# Substitutions in a nanobody against an HPt domain-containing protein

The target is an HPt domain-containing protein from Victivallales, possibly a single domain of a larger chain. The site is mostly helical, with an adjoining loop, and mixes hydrophobic and polar side chains. All structures and binding effects described here are computed, not measured in a laboratory.

Target sequence: MNEQFRAHLAGTLGIDDAELQDELIAEYKRTVTDSIAQMKEAAAAVDFERLRRLGHALKGCALNIGHPAAHECSLGIENGAKESDIAACNARIAELIRLAAELE

Starting nanobody, the first lead: EVQLQASGGGLVQPGGSLRLSCAASGIRSTLYSMSWYRQAPGKQREVVATIKINGDINYQDSVEGRFTISRDMAKNTVYLQMNSLKPEDTAVYFCNAKGLLGPDIDYWGQGTQVTVSS

Predicted structure:
Amino acid sequence: MNEQFRAHLAGTLGIDDAELQDELIAEYKRTVTDSIAQMKEAAAAVDFERLRRLGHALKGCALNIGHPAAHECSLGIENGAKESDIAACNARIAELIRLAAELE
Amino acid sequence: EVQLQASGGGLVQPGGSLRLSCAASGIRSTLYSMSWYRQAPGKQREVVATIKINGDINYQDSVEGRFTISRDMAKNTVYLQMNSLKPEDTAVYFCNAKGLLGPDIDYWGQGTQVTVSS
Repeated sequence: MNEQFRAHLAGTLGIDDAELQDELIAEYKRTVTDSIAQMKEAAAAVDFERLRRLGHALKGCALNIGHPAAHECSLGIENGAKESDIAACNARIAELIRLAAELE
Repeated sequence: EVQLQASGGGLVQPGGSLRLSCAASGIRSTLYSMSWYRQAPGKQREVVATIKINGDINYQDSVEGRFTISRDMAKNTVYLQMNSLKPEDTAVYFCNAKGLLGPDIDYWGQGTQVTVSS
């Protein structure tokens, strides 16, 4: 998984310093964990505006690190929130939790 | 807590020079795209210069050749050297840090006034 991210950082963003790549990957993993925790809270509260903001933010992070699966999950959360569809949001949050486990 | 401390503004005659500083704390500036923006009275805030995470530098056309953005990693500080200043450069200048992977929130410093006048 980290090698996918390194290749994307170098190839797409011109970031090929290994120490900088390691720091960005570690930051991404923390961001995913924090976002999921907040998404769970927002979903329990049925707070669609917060879910929309969280999905939008993680979508950008996933794109920048080169994580297409998380990008699609985050887009799904954002769109579900725009449609006031809590079931759609919850399904994508569950999928995102499974993806986060694979980053370990 | 993230703080961006902008300083170095002042009053200067046309053709003069100023050096703005943006001291960062709470973040490592090398992990951020660092920019200087400016806002003149009654105008929208506009980007002046950016130094990206990969080291690439971009300037607004109107300042290219006159302004230089740089980074001092040891001091965690970003500079804007402004030469050949013109009255149209008069504005409040703001430092900005944009993360690649954090929350979609820009960090902004407080502005520093630059006035170019006879």

Numbering runs sequentially along each chain and follows no antibody scheme. Every substitution is in the binder, and each round modifies the current lead.

## Round 1: L101A/G102D

Once L101A/G102D is made, the predicted interaction with the target is undermined. In the binder's CDR3, Leu101 rests against target Glu27 and Cys61, while Gly102 grazes Cys61. The variant has no reliable pose, and either the shortened side chain or the new charge could be responsible.

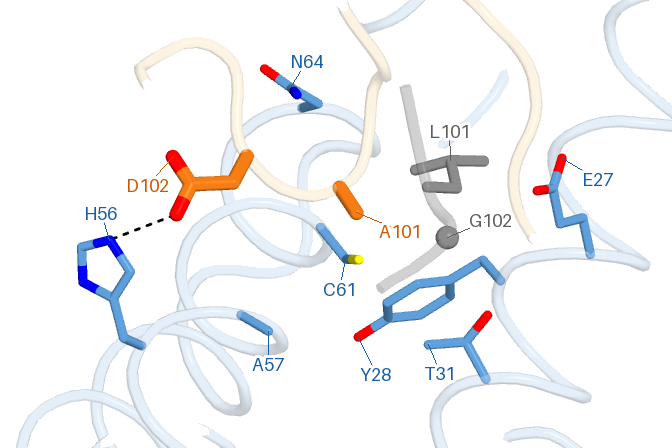
L101A/G102D near target Glu27 and Cys61, with old side chains gray, new ones orange and target residues blue. Throughout, dashed lines are the polar contacts of just the one model drawn; the discussion ignores those that don't recur across predictions.

## Round 2: L101A

The binder with L101A alone is predicted to underperform the current lead, again without a dependable pose. Alanine's methyl group probably cannot replace leucine's packing against target Glu27 and Cys61.

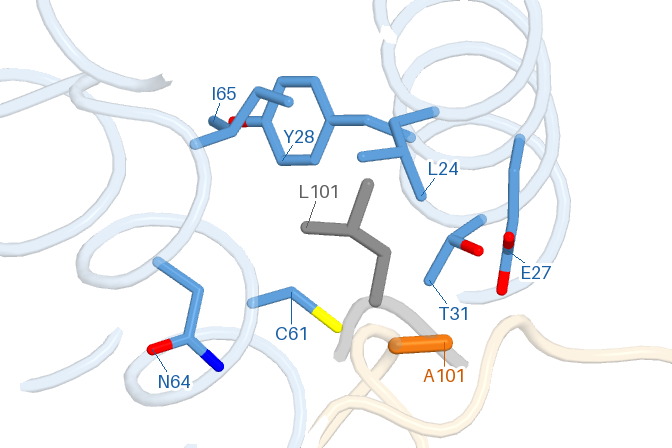
L101A with target Leu24, Glu27 and Cys61.

## Round 3: R28L/L31G

For R28L/L31G, the prediction is a regression from the current lead. In CDR1, Arg28 forms a salt bridge with target Glu23, and Leu31 brushes target Leu20 and Glu23. Leucine cannot make that bridge, and glycine may loosen the loop, but their effects cannot be separated. No convincing pose emerges.

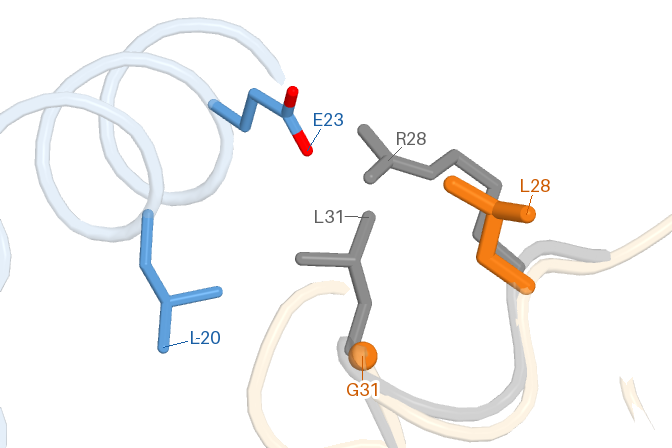
R28L/L31G laid onto the earlier design's pose, beside target Leu20 and Glu23.

## Round 4: N54L

N54L is expected to weaken binding. Asn54 in CDR2 hydrogen-bonds to the backbone of target Leu13 and lies against Gly14. Leucine is similar in size but cannot form that bond, which may explain why the variant finds no settled pose.

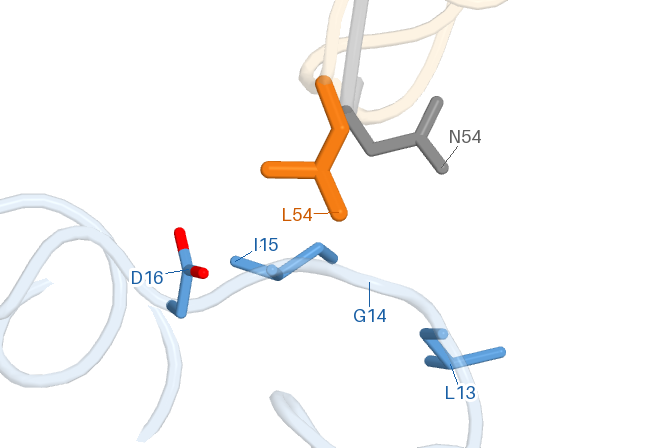
N54L laid onto the earlier design's pose, beside target Leu13 and Gly14.

## Round 5: I53M/L101Y

With I53M/L101Y in place, the modelled interaction weakens. Ile53 in CDR2 sits against target Ile15 and Leu20, and methionine trades its compact, branched shape for a flexible chain. Tyrosine brings a ring and a hydroxyl to Leu101's place. The pose is uncertain, and neither substitution can be singled out.

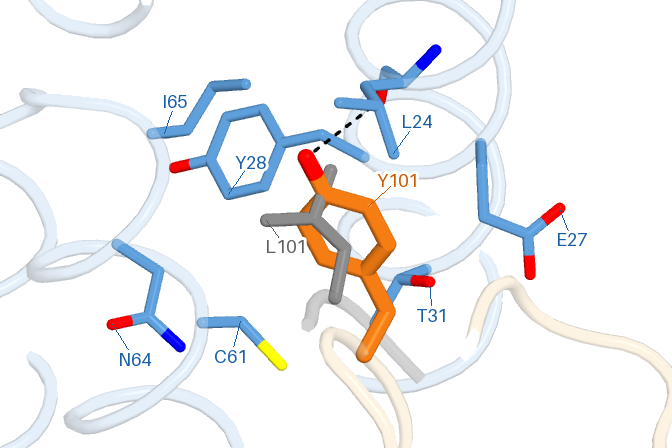
L101Y with target Glu27, Tyr28 and Cys61.

## Round 6: G102F

The binder with G102F roughly matches the current lead in predicted binding. Where glycine only skims target Cys61, phenylalanine packs against Thr31 and Cys61, and binder Leu31 gains contact with target Leu24. Extra contact brings no clear benefit here, so Gly102 stays.

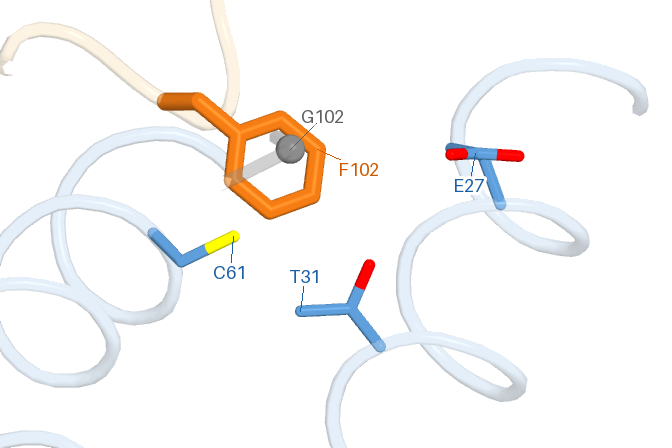
G102F with target Glu27, Thr31 and Cys61.

## Round 7: I53Y/L101F

I53Y/L101F registers as a predicted step back from the current lead. Aromatic rings replace the aliphatic side chains facing target Ile15 and Leu20 in one patch, and Glu27 and Cys61 in another. The variant cannot be placed confidently, and either ring could be the cause.

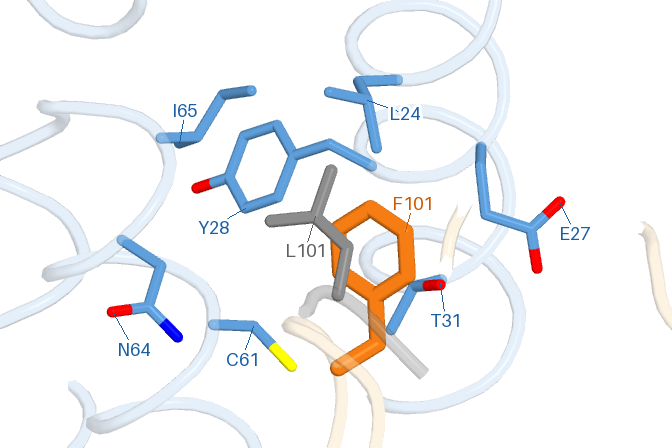
L101F, from the paired substitution, with target Glu27, Tyr28 and Cys61.

## Round 8: L101F

L101F alone is expected to strengthen binding. Phenylalanine keeps leucine's contacts with target Glu27 and Cys61 and adds Leu24, Tyr28, Thr31 and Ile65. Its broad ring appears to fill a largely hydrophobic pocket between helices, which points to I53Y as the liability in round 7. This variant becomes the current lead.

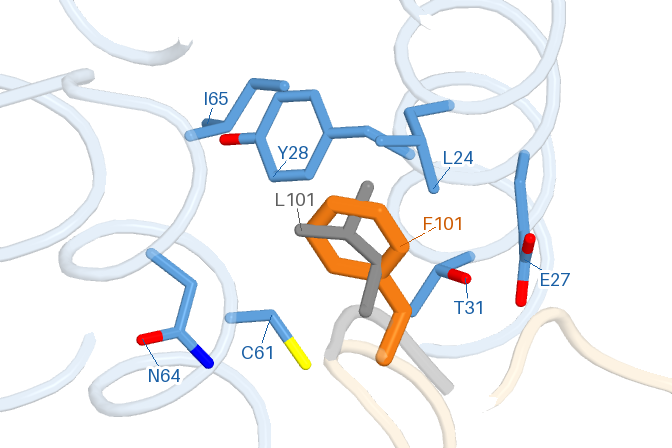
L101F with target Leu24, Tyr28, Thr31, Cys61 and Ile65.

## Round 9: F101Y

Once F101Y is made, the predicted interaction is severely undermined, and no reliable pose remains. Tyrosine adds only a hydroxyl to the ring that lay among target Leu24, Tyr28 and Ile65. The pocket may lack room for that group, or a hydrogen-bond partner to offset burying it.

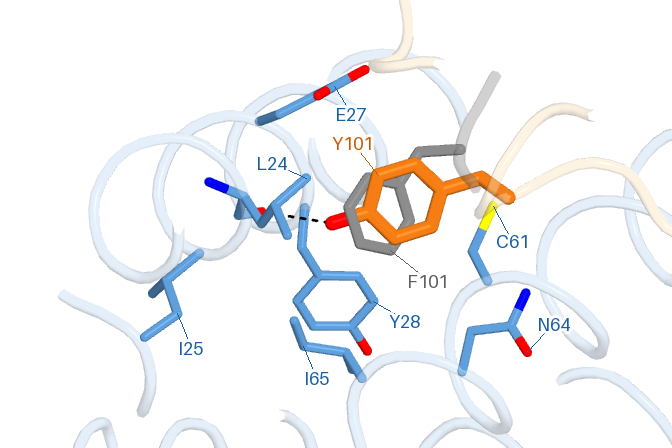
F101Y with target Leu24, Tyr28 and Ile65.

## Round 10: Y32Q/F101S

The binder with Y32Q/F101S is predicted to fall far short of the current lead. Tyr32 in CDR1 covers target Leu13 and Ile15, while Phe101 occupies the pocket. Both rings give way to smaller polar groups, and the pose becomes uncertain. Lost hydrophobic packing is a plausible cause, though each position's share is unknown.

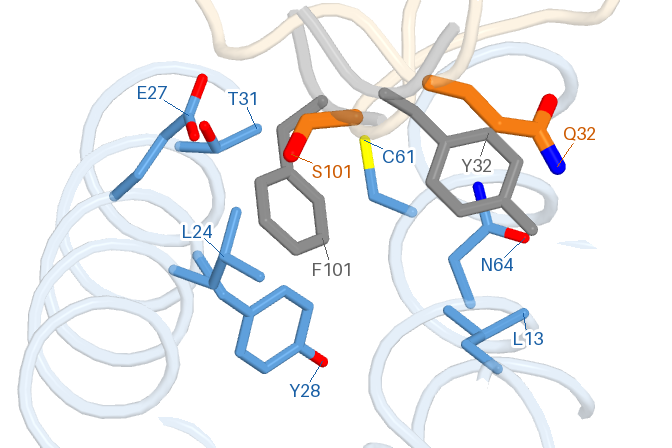
Y32Q/F101S with target Leu13, Leu24, Tyr28 and Cys61.

## Round 11: R28T/G99A

For R28T/G99A, the prediction is an improvement on the current lead. Neither position touches the target steadily before or after, as Arg28's original salt bridge is already absent from the lead. Binder Ser29 gains a hydrogen bond to target Glu27. Altered CDR1 shape or a stiffer CDR3 might contribute, but neither substitution is tested alone. Both are carried forward.

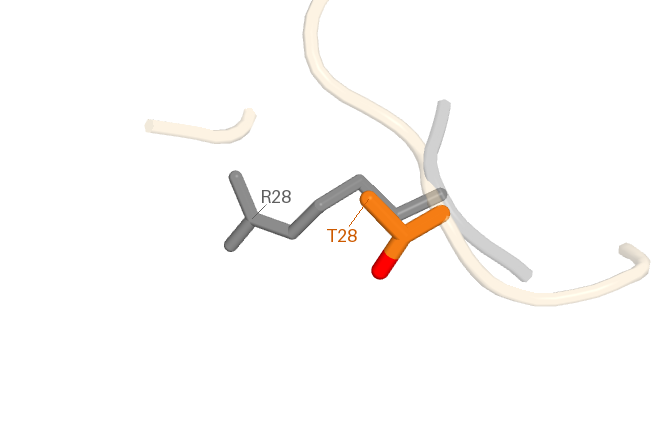
R28T, with no target residue close enough to be drawn.

## Round 12: F101L

F101L is expected to weaken binding sharply. Leucine still touches target Leu24, Glu27, Tyr28 and Cys61 but loses the ring's contacts with Thr31 and Ile65. Hydrophobic character alone seems insufficient without the size and shape to fill the pocket.

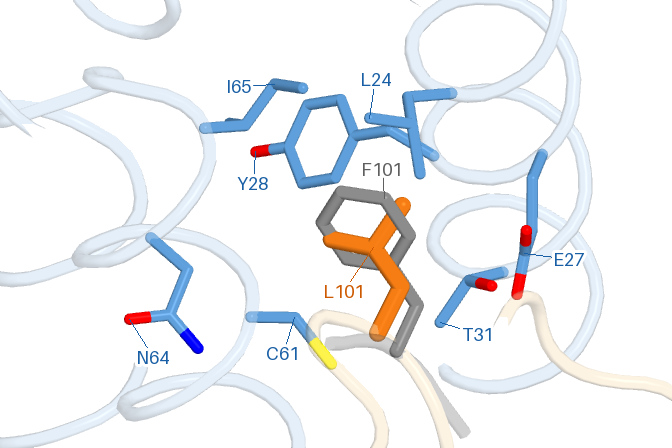
F101L with target Tyr28, Thr31, Cys61 and Ile65.

## Round 13: I53F

With I53F in place, the modelled interaction deteriorates greatly, leaving no dependable pose. Phenylalanine is nonpolar like isoleucine, so shape is the likelier problem. The patch at target Ile15 and Leu20 seems to suit a compact side chain, consistent with the earlier methionine and tyrosine variants.

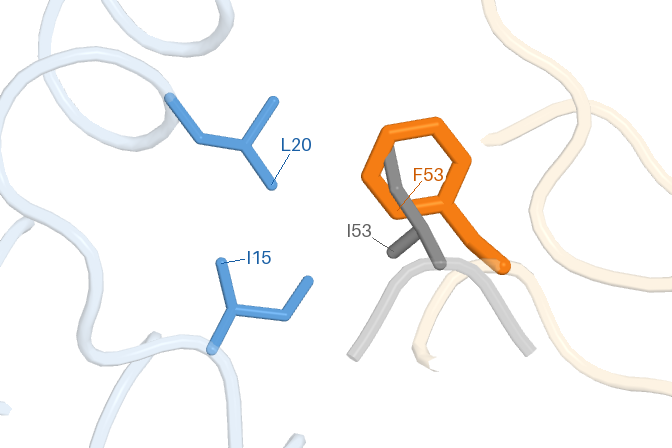
I53F with target Ile15 and Leu20.

## Round 14: L100V

The binder with L100V is predicted to underperform the current lead. Valine keeps Leu100's packing on target Leu13 and Leu24 and its backbone hydrogen bond to Asn64, but no longer packs against Asn64, probably because it is shorter. Elsewhere, binder Ser29 loses its bond to target Glu27, and a new one from binder Asp104 to target His56 evidently does not compensate.

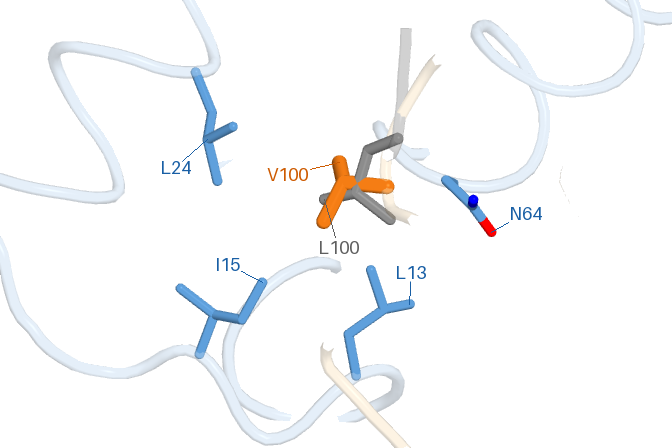
L100V with target Leu13, Leu24 and Asn64.

## Round 15: I105F

I105F registers as a predicted advance on the current lead. Ile105 in CDR3 has no steady target contact, whereas phenylalanine lies against target Ala57, Gly60 and Cys61. These small residues probably leave an open stretch of helix that a flat ring can cover. The gain comes despite losing binder Ser29's bond to target Glu27, and Phe105 is kept.

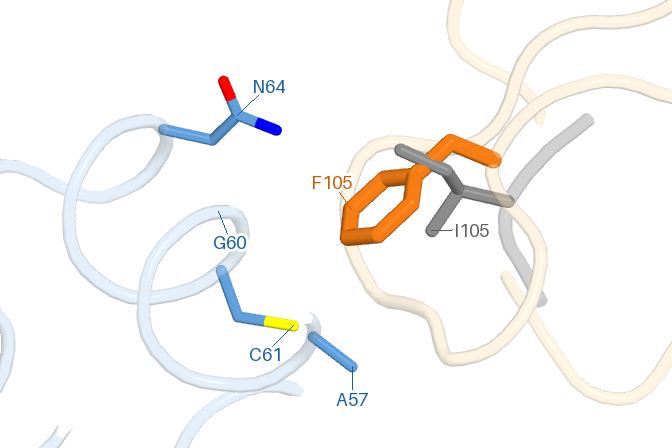
I105F with target Ala57, Gly60 and Cys61.

## Round 16: F101L

F101L, now alongside Phe105, is expected to weaken binding greatly. Leucine retains target Leu24, Glu27, Tyr28 and Cys61 but again misses Ile65, and binder Tyr32 loses contact with target Leu13. The ring at 105 apparently cannot make up for an underfilled pocket.

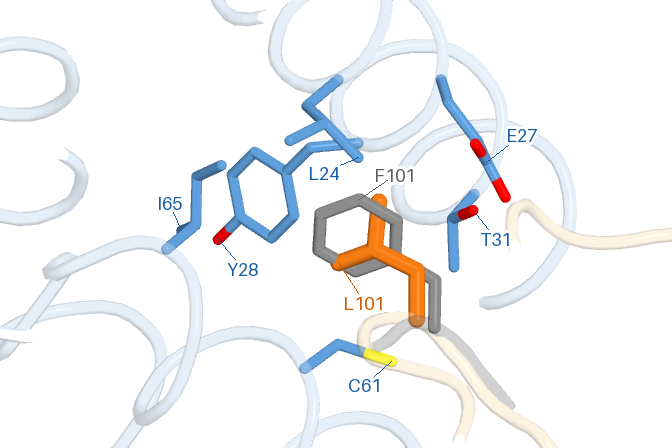
F101L with target Leu24, Tyr28, Cys61 and Ile65.

## Round 17: F101E

Once F101E is made, the predicted interaction is badly undermined, with no convincing pose. Glutamate removes the ring's packing and would put a negative charge among target Leu24, Tyr28 and Ile65, close to the acidic Glu27. Both charge burial and repulsion probably count against it.

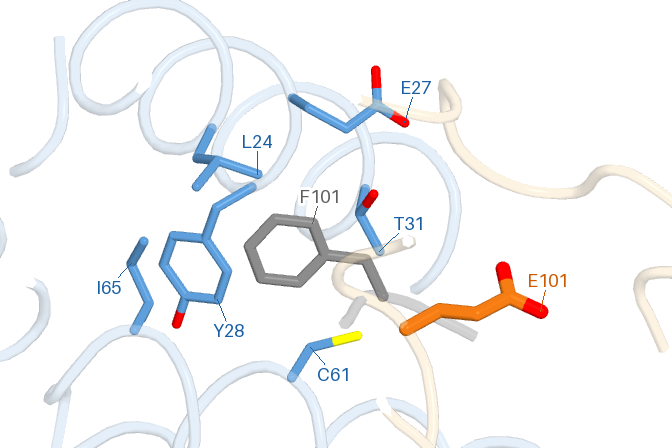
F101E with target Leu24, Glu27, Tyr28 and Ile65.

## The resulting design

The best design is the lead from round 15, carrying R28T/G99A/L101F/I105F. Its predicted binding is far better than that of the starting nanobody, although the modelled interface is only moderately certain.

Final sequence: EVQLQASGGGLVQPGGSLRLSCAASGITSTLYSMSWYRQAPGKQREVVATIKINGDINYQDSVEGRFTISRDMAKNTVYLQMNSLKPEDTAVYFCNAKALFGPDFDYWGQGTQVTVSS

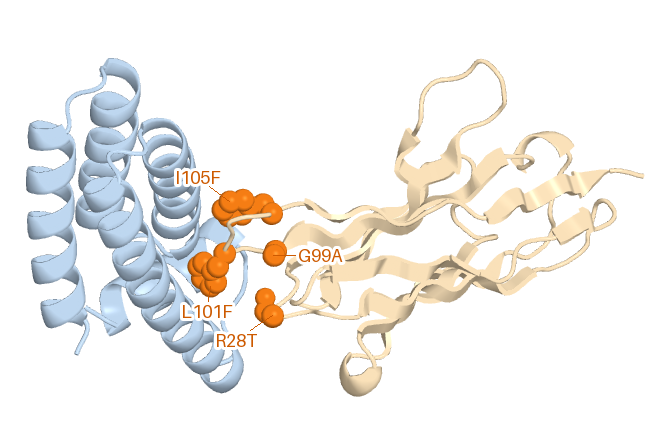
The whole final complex, with the target pale blue, the binder pale orange and side chains that differ from the start as orange spheres.

## What this target wants

The predictions favor an interface centered on CDR3. Phe101 supplies a nonpolar ring for the pocket lined by target Leu24, Glu27, Tyr28, Cys61 and Ile65, and Phe105 covers target Ala57, Gly60 and Cys61. Leucine is preferred to valine at binder position 100, where it reaches target Leu13, Leu24 and Asn64.

In CDR2, they favor compact, branched Ile53 against target Ile15 and Leu20, and polar Asn54, which in the final model hydrogen-bonds to the target backbone at Gly14. In CDR1, Tyr32 covers target Leu13 and Ile15, while Thr30 packs on Leu24 and hydrogen-bonds to Glu27, though neither is tested alone. Thr28 and Ala99 are supported only as a pair.

The predictions argue against smaller, charged or hydroxyl-bearing side chains at binder position 101, rings at 53 and leucine at 54. Added bulk appears to pay only where the target's shape suits it: phenylalanine is favored at 101 and 105, makes little difference at 102 and is strongly disfavored at 53.